The target is a NIPSNAP domain-containing protein from Actinomycetes.

Target sequence: MSTVQLRRYQVKSGEMEGFVERWHLVLPARQQYGFEVLFAFVDRSTNQFVWAVSYEGDSDDFDAAEKRLMESPEGAAIRAEYQAADHRGRLPVELLDDMFITKVDVLHQIWPTT

Starting minibinder sequence: MEEEKKAQRKFIALIKDFIENADEVTEEILKKLKELFDEIEPYLTEEEAQKFALFINQFQDFVDSRDHLDEEGKEKKREKLERALRNWERYLRQ

Backbone model:
């Protein structure tokens, strides 16, 4: 059984390339802690970046693993990247118009079946 | 737990108070949002913390730029904050 988290970002016009570059920097830490990327897409029609991760277990297992990651040295690097200004002095959240988050305990995988 | 839900309700109430009173007490509300974030961050998921940081950044941007914007510009930034709040409320109802 796996728990899936969907993440969707509304990116400001012209900022997608920079946002994706910064996303790549935080990916290895998540993989080290057992989070597997299911997909990552740029939707050019809406200028959204959409990606999902899974973790083996239920939503409580997912949340515990995320806490272990974010309390770790690798998680400190993720938090540091969120506070790192780019060459124009802008943080990653400054490249976004919005974020659309979905609680992990409301997603139900229908395919592939178990 | 109930403490996490209680903390998020305080956050929403503070943001709603901002929407109603922003022109008069904007910097004080920003300080309260930052203080609330420091208090509740241990109870937030990583995504919720990012969403809060995004909202604080948008609020800070409004505060820093209001003296240099015309009424149309101020209204646009206010609309962005209101959409962000509605998006957050929808998330909390899930």
């Amino acid at each position: 059984m796996s728990t899936v988290q969907l993440r969707r970002y509304q990116v400001k016009s012209g900022e997608m390339e920079g946002f994706v570059e910064r996303w790549h920097l935080v990916l290895p830490a998540r993989q080290q802690y057992g989070f597997e990327v299911l997909f990552a897409f740029v939707d050019r029609s809406t200028n959204q970046f959409v990606w999902a991760v899974s973790y083996e277990g239920d939503s409580d297992d997912f949340d515990a693993a995320e806490k272990r990651l974010m309390e770790s040295p690798e998680g400190a690097a993720i938090r540091a990247e969120y506070q790192a200004a780019d060459h124009r002095g802008r943080l990653p959240v400054e490249l976004l118009d919005d974020m659309f988050i979905t609680k992990v305990d409301v997603l139900h995988q229908i395919w592939p079946t178990t | 737990m109930e403490e996490e839900k209680k903390a998020q309700r305080k956050f929403i109430a503070l943001i709603k108070d901002f929407i109603e009173n922003a022109d008069e007490v904007t910097e004080e509300i920003l300080k309260k949002l930052k203080e609330l974030f420091d208090e509740i961050e241990p109870y937030l998921t990583e995504e919720e913390a990012q969403k809060f940081a995004l909202f604080i950044n948008q609020f800070q941007d409004f505060v820093d730029s209001r003296d240099h914007l015309d009424e149309e510009g101020k209204e646009k930034k206010r609309e962005k904050l209101e959409r962000a709040l509605r998006n957050w409320e929808r998330y909390l109802r899930q």

All structures and outcomes here are computed, with each verdict coming from a score of the predicted interface and none from an experiment.

## Mutant 1

Glu46Ala + Glu47Ser + Leu54Phe, all in helix 3, gives a better predicted binder than the starting design. Ala46 gives up salt bridges to target Arg7 and Arg30, but also removes a negative charge from beside target Glu66. Ser47 loses glutamate's salt bridge to target Arg7 and hydrogen-bonds to target Gln5, Arg7 and Glu66. Phe54 keeps leucine's contacts with target Val93, Asp98 and Met99 and adds Leu96 and Asp97. Less repulsion and broader packing may both help, though their effects cannot be separated. This mutant becomes the parent, the design on which further substitutions are made.

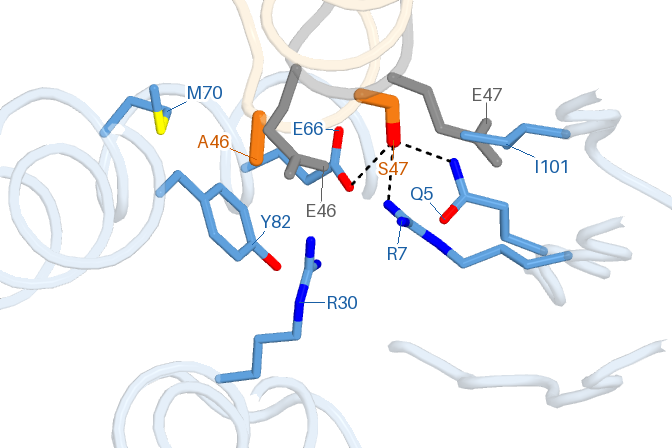
Glu47Ser and Glu46Ala near target Gln5, Arg7, Arg30 and Glu66, with old side chains gray, new ones orange and target residues blue. Each close-up shows one of several predicted models, with close polar atoms joined by dashes; the text follows the consensus of the predictions, so the two can differ.

## Mutant 2

Leu44Met + Ala46Lys is inferior by the score, so the parent stays. Binder loop residue 44 only grazes target Lys67 and Met70 in either form. Lys46 still lies against target Glu66 and Met70, but brings a positive charge close to target Arg30. That repulsion is a plausible cost, as is the loss of hydrogen bonds from binder Gln50 and Asn57.

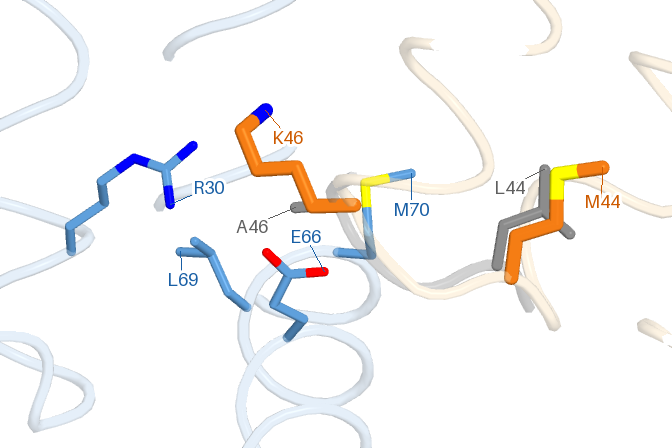
Ala46Lys and Leu44Met with target Arg30, Glu66 and Met70.

## Mutant 3

With Asn57Gln + Gln94Glu, the design is a poorer predicted binder and is set aside. In helix 3, the longer Gln57 still touches target Val93 and Glu94 but loses the hydrogen bond to the Val93 backbone. At the binder's C-terminus, glutamate forfeits glutamine's hydrogen bonds to target Thr102 and the Lys103 backbone, perhaps because a carboxylate cannot donate as an amide does. Either loss could matter.

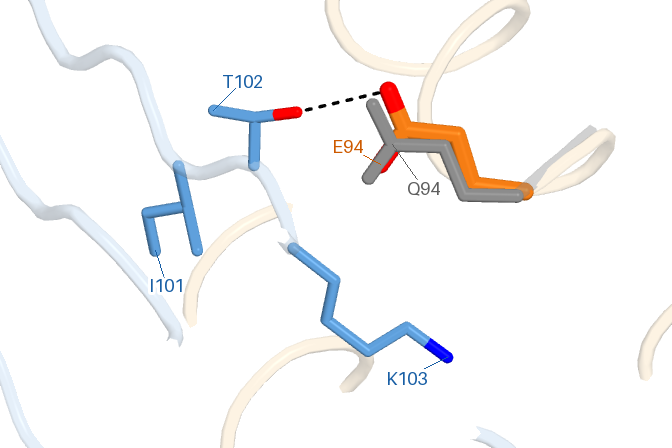
Gln94Glu beside target Ile101, Thr102 and Lys103.

## Mutant 4

Ala46His + Gln50Ile + Gln58Tyr is far inferior by the score. The mutant cannot be placed reliably on the target, so any explanation rests on the parent's helix 3. Histidine may crowd target Glu66 and Met70, and isoleucine cannot reproduce Gln50's hydrogen bonds to target Arg7 and Tyr9. Binder Gln58 has little contact to lose.

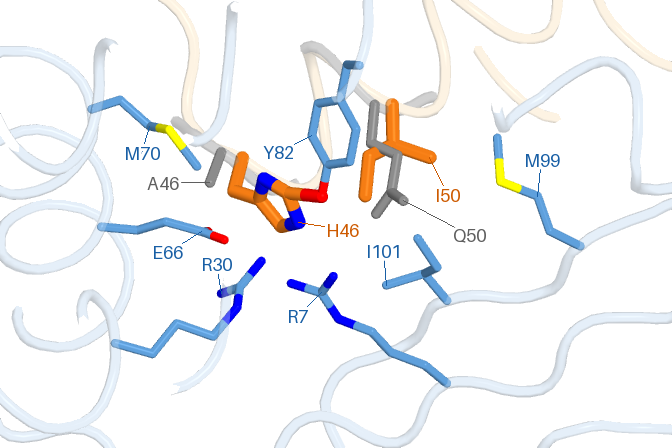
Ala46His and Gln50Ile among target Arg7, Glu66, Met70 and Met99.

## Mutant 5

Gln50Asp alone yields a better predicted binder. This helix 3 position exchanges hydrogen bonds to target Arg7 and Tyr9 for salt bridges to target Arg7 and Arg30. The starting binder reaches the same arginines through Glu46, but at the price of approaching target Glu66. One helical turn along, an acid appears to get the attraction without that repulsion. Asp50 is carried forward.

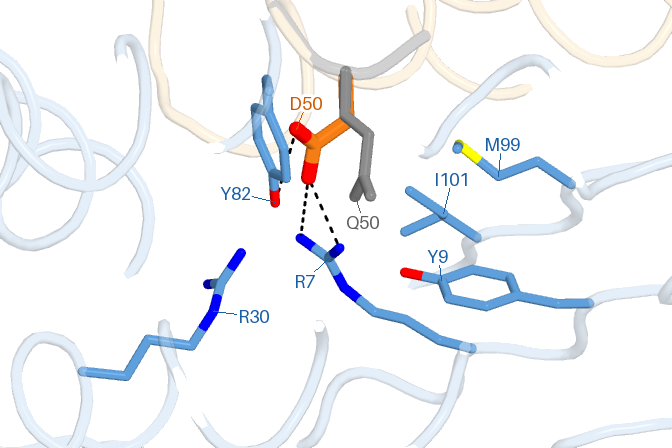
Gln50Asp with target Arg7, Tyr9 and Arg30.

## Mutant 6

Thr45Glu makes a much poorer predicted binder, with no dependable model of the complex. In the parent, Thr45 sits in the loop before helix 3, against target Asp63 and Glu66. A longer, negatively charged side chain would probably be repelled by both, so an acid's value seems to depend closely on its neighbours.

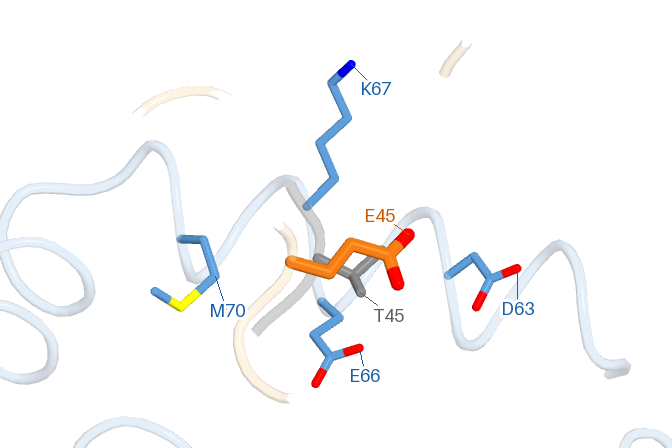
Thr45Glu near target Asp63, Glu66, Lys67 and Met70.

## Mutant 7

The pair Met1Gly + Phe54Lys is greatly inferior by the score, and its position on the target is uncertain. The parent's N-terminal Met1 merely brushes target Lys67, whereas its Phe54 lies along target Leu96 through Met99. Putting a charge in place of that nonpolar ring is the likelier problem, although neither substitution is tested alone.

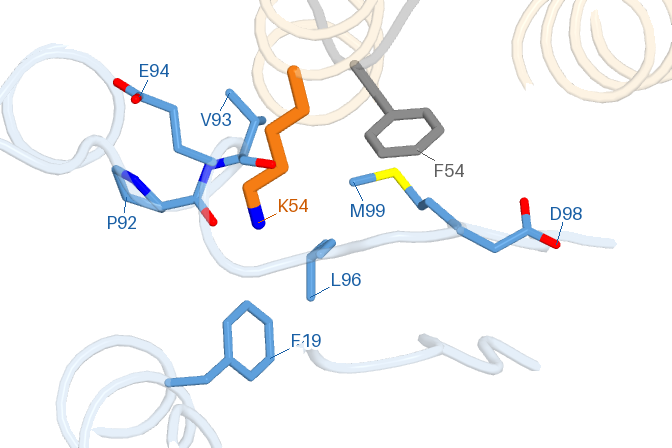
Phe54Lys laid onto the parent's pose, with target Val93, Leu96, Asp98 and Met99.

## Mutant 8

Combining Asp50His + Phe54Ile + Asn57Thr produces a far poorer predicted binder. No reliable arrangement emerges, but the parent shows what helix 3 stands to lose: Asp50's salt bridges to target Arg7 and Arg30, Phe54's broad packing, and Asn57's hydrogen bond to the target Val93 backbone. Isoleucine and threonine also branch near the backbone, which restricts how they fit in a helix.

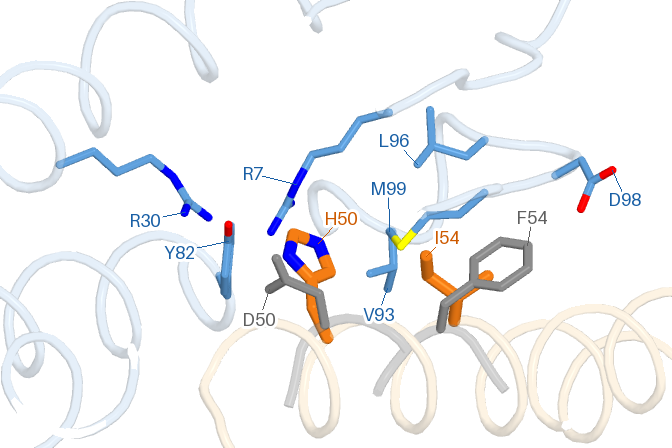
Asp50His and Phe54Ile laid onto the parent's pose, near target Arg7, Arg30, Leu96 and Met99.

## Mutant 9

By the score, Phe54Leu + Arg83His is far inferior, and the new contacts cannot be read with confidence. Leucine restores the starting residue, which covers less of the target than phenylalanine. In binder helix 4, Arg83 forms a salt bridge with target Asp98 that a shorter, mostly neutral histidine is unlikely to keep. Because both change together, this does not isolate the value of Phe54.

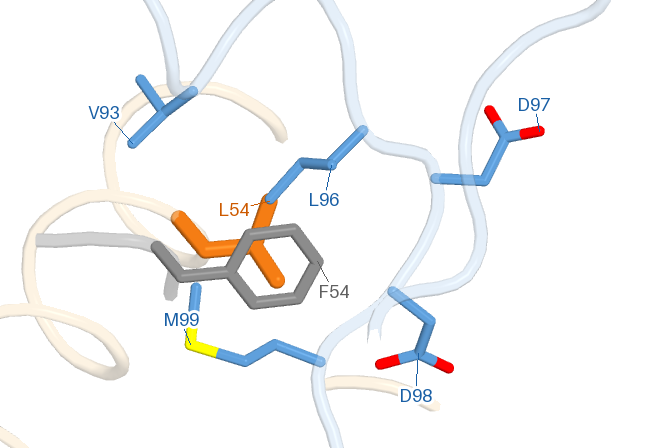
Phe54Leu with target Val93 and Leu96 through Met99.

## Mutant 10

Asp50Pro + Lys51Arg + Phe54Ala is a much poorer predicted binder, without a trustworthy pose. Proline removes the charge that pairs with target Arg7 and Arg30 and may distort helix 3, while alanine removes the ring lying along target Leu96 through Met99. The parent's Lys51 contacts target Met99 and Ile101, and whether arginine could do likewise remains unknown.

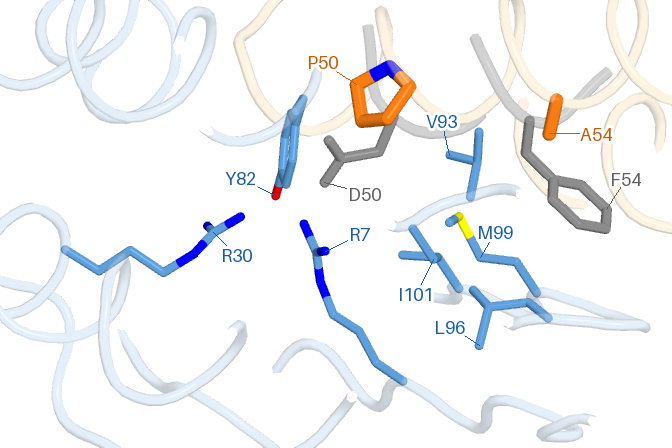
Asp50Pro and Phe54Ala laid onto the parent's pose, with target Arg7, Arg30, Leu96 and Met99.

## Mutant 11

Leu44Asn + Gln58Arg + Asn87Leu proves far inferior by the score. The parent's Leu44 and Gln58 hardly reach the target, while Asn87 in helix 4 makes a hydrogen bond to target Asp98 that a leucine side chain cannot. The mutant's placement is unresolved, and these modest contacts do not explain so large a drop.

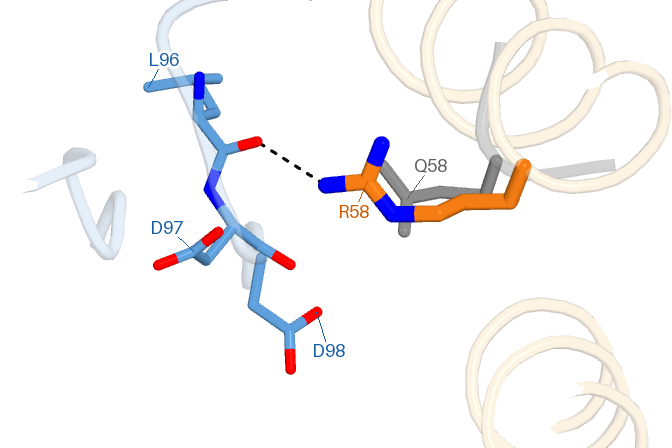
Gln58Arg beside target Leu96, Asp97 and Asp98.

## Mutant 12

Gln94Phe leaves the design a poorer predicted binder. The binder's last residue retains a backbone hydrogen bond to target Lys103, but loses its hydrogen bond and packing with target Thr102. Together with the glutamate in mutant 3, this suggests that the site prefers a neutral amide to either charge or aromatic bulk.

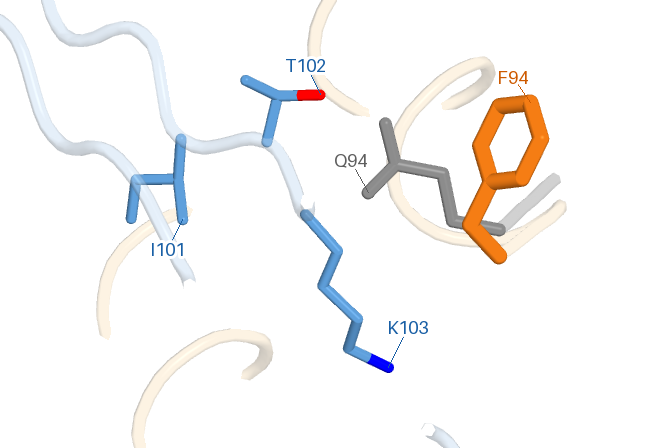
Gln94Phe with target Ile101, Thr102 and Lys103.

## Mutant 13

With Phe54Leu + Arg90Pro, the mutant is greatly inferior by the score and cannot be confidently positioned. Leucine again offers less surface to target Leu96 through Met99. Binder Arg90 only skims target Phe100, but proline there could disrupt helix 4, since it lacks the backbone hydrogen that helical bonding needs. Either substitution could be responsible.

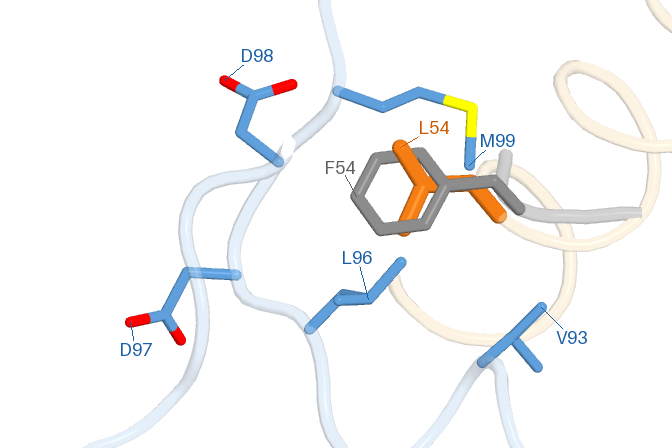
Phe54Leu alongside target Val93, Leu96, Asp97, Asp98 and Met99.

## Mutant 14

Glu4Asp is a better predicted binder than the parent, which is still mutant 5. In helix 1, Glu4 has no consistent partner on the target, whereas the shorter Asp4 forms a salt bridge with target Lys67. Nearby, binder Met1 gains packing and Lys5 a salt bridge with target Asp63. These gains apparently outweigh Lys5's approach to the like-charged target Lys103 and some lost contacts, including binder Asp50's bridge to target Arg30. This mutant is the new parent.

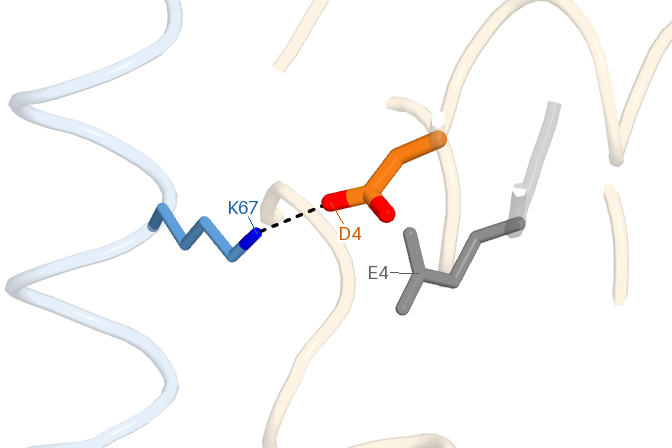
Glu4Asp with target Lys67.

## Mutant 15

Glu41Leu + Ala46Pro + Asp50Asn is inferior by the score and is not kept. In helix 2, Leu41 extends the contact with target Arg79 to Met70, Tyr82 and Gln83, and Pro46 newly reaches target Ile78 and Tyr82. Asn50 hydrogen-bonds to target Tyr82 but gives up the salt bridge to target Arg7. The extra packing may not repay the lost charge pair, though the three effects are entangled.

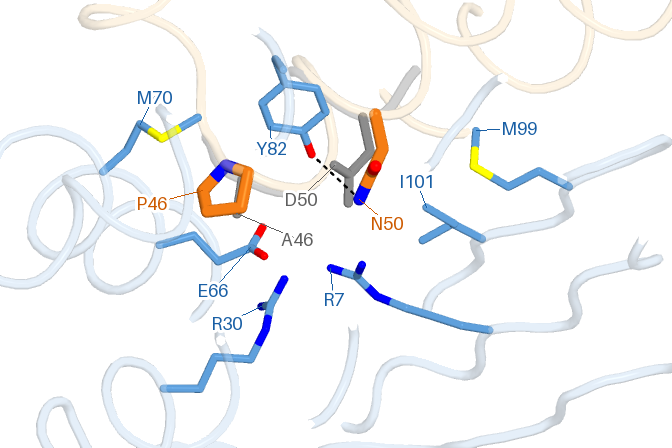
Asp50Asn and Ala46Pro among target Arg7, Glu66, Met70 and Tyr82.

## Mutant 16

Pro42Ile + Lys51Gln is superior by the score, and both substitutions join the parent. Binder residue 42 stays at the fringe of the interface, now near target Met70, Glu71 and Arg79. Gln51 touches target Ile101 more lightly than lysine does, while binder Arg90 gains packing against target Phe100. These contacts do not clearly explain the improvement, although removing a proline may steady helix 2.

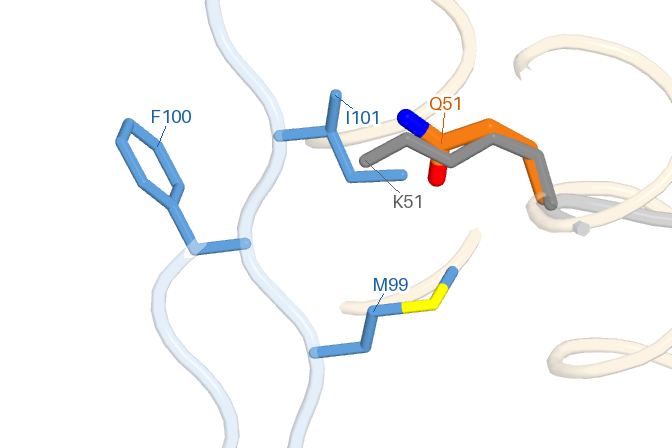
Lys51Gln near target Met99, Phe100 and Ile101.

## Mutant 17

Ser47Tyr gives a far poorer predicted binder, with no reliable placement. In the parent's helix 3, Ser47 hydrogen-bonds to target Gln5, Arg7 and Glu66. Tyrosine also has a hydroxyl, but carries it at the end of a large ring that probably cannot fit this polar junction.

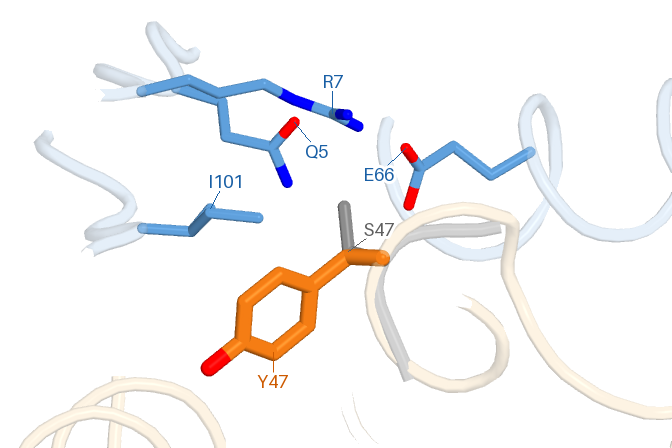
Ser47Tyr with target Gln5, Arg7, Glu66 and Ile101.

## The resulting design

Mutant 16 is the best overall and a far better predicted binder than the start. It carries Glu4Asp + Pro42Ile + Glu46Ala + Glu47Ser + Gln50Asp + Lys51Gln + Leu54Phe.

Final sequence: MEEDKKAQRKFIALIKDFIENADEVTEEILKKLKELFDEIEIYLTASEADQFAFFINQFQDFVDSRDHLDEEGKEKKREKLERALRNWERYLRQ

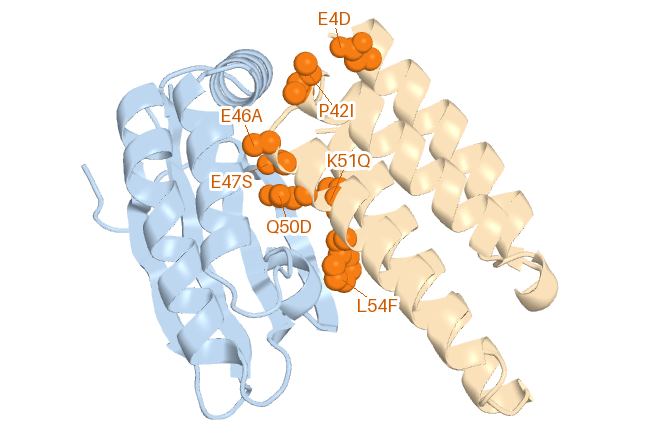
The whole final complex, with the target pale blue, the binder pale orange and side chains that differ from the start as orange spheres.

The predictions favor an interface centred on binder helix 3: a small residue at 46 against target Glu66 and Met70, serine at 47 among target Gln5, Arg7 and Glu66, aspartate at 50 facing target Arg7, and phenylalanine at 54 along target Val93 and Leu96 through Met99. Single substitutions support the choices at 47 and 50, while the evidence for 46 and 54 comes only from combinations.

Around this core, they favor binder Asp4 near target Lys67 and binder Gln94 bonding to target Thr102 and Lys103. Binder Arg83 also pairs with target Asp98, though its contribution is not isolated. The changes to avoid are an acid at binder position 45 and a bulky ring at 47 or 94, and, less certainly, a charge at 46, loss of the ring at 54, or new prolines in the helices that meet the target.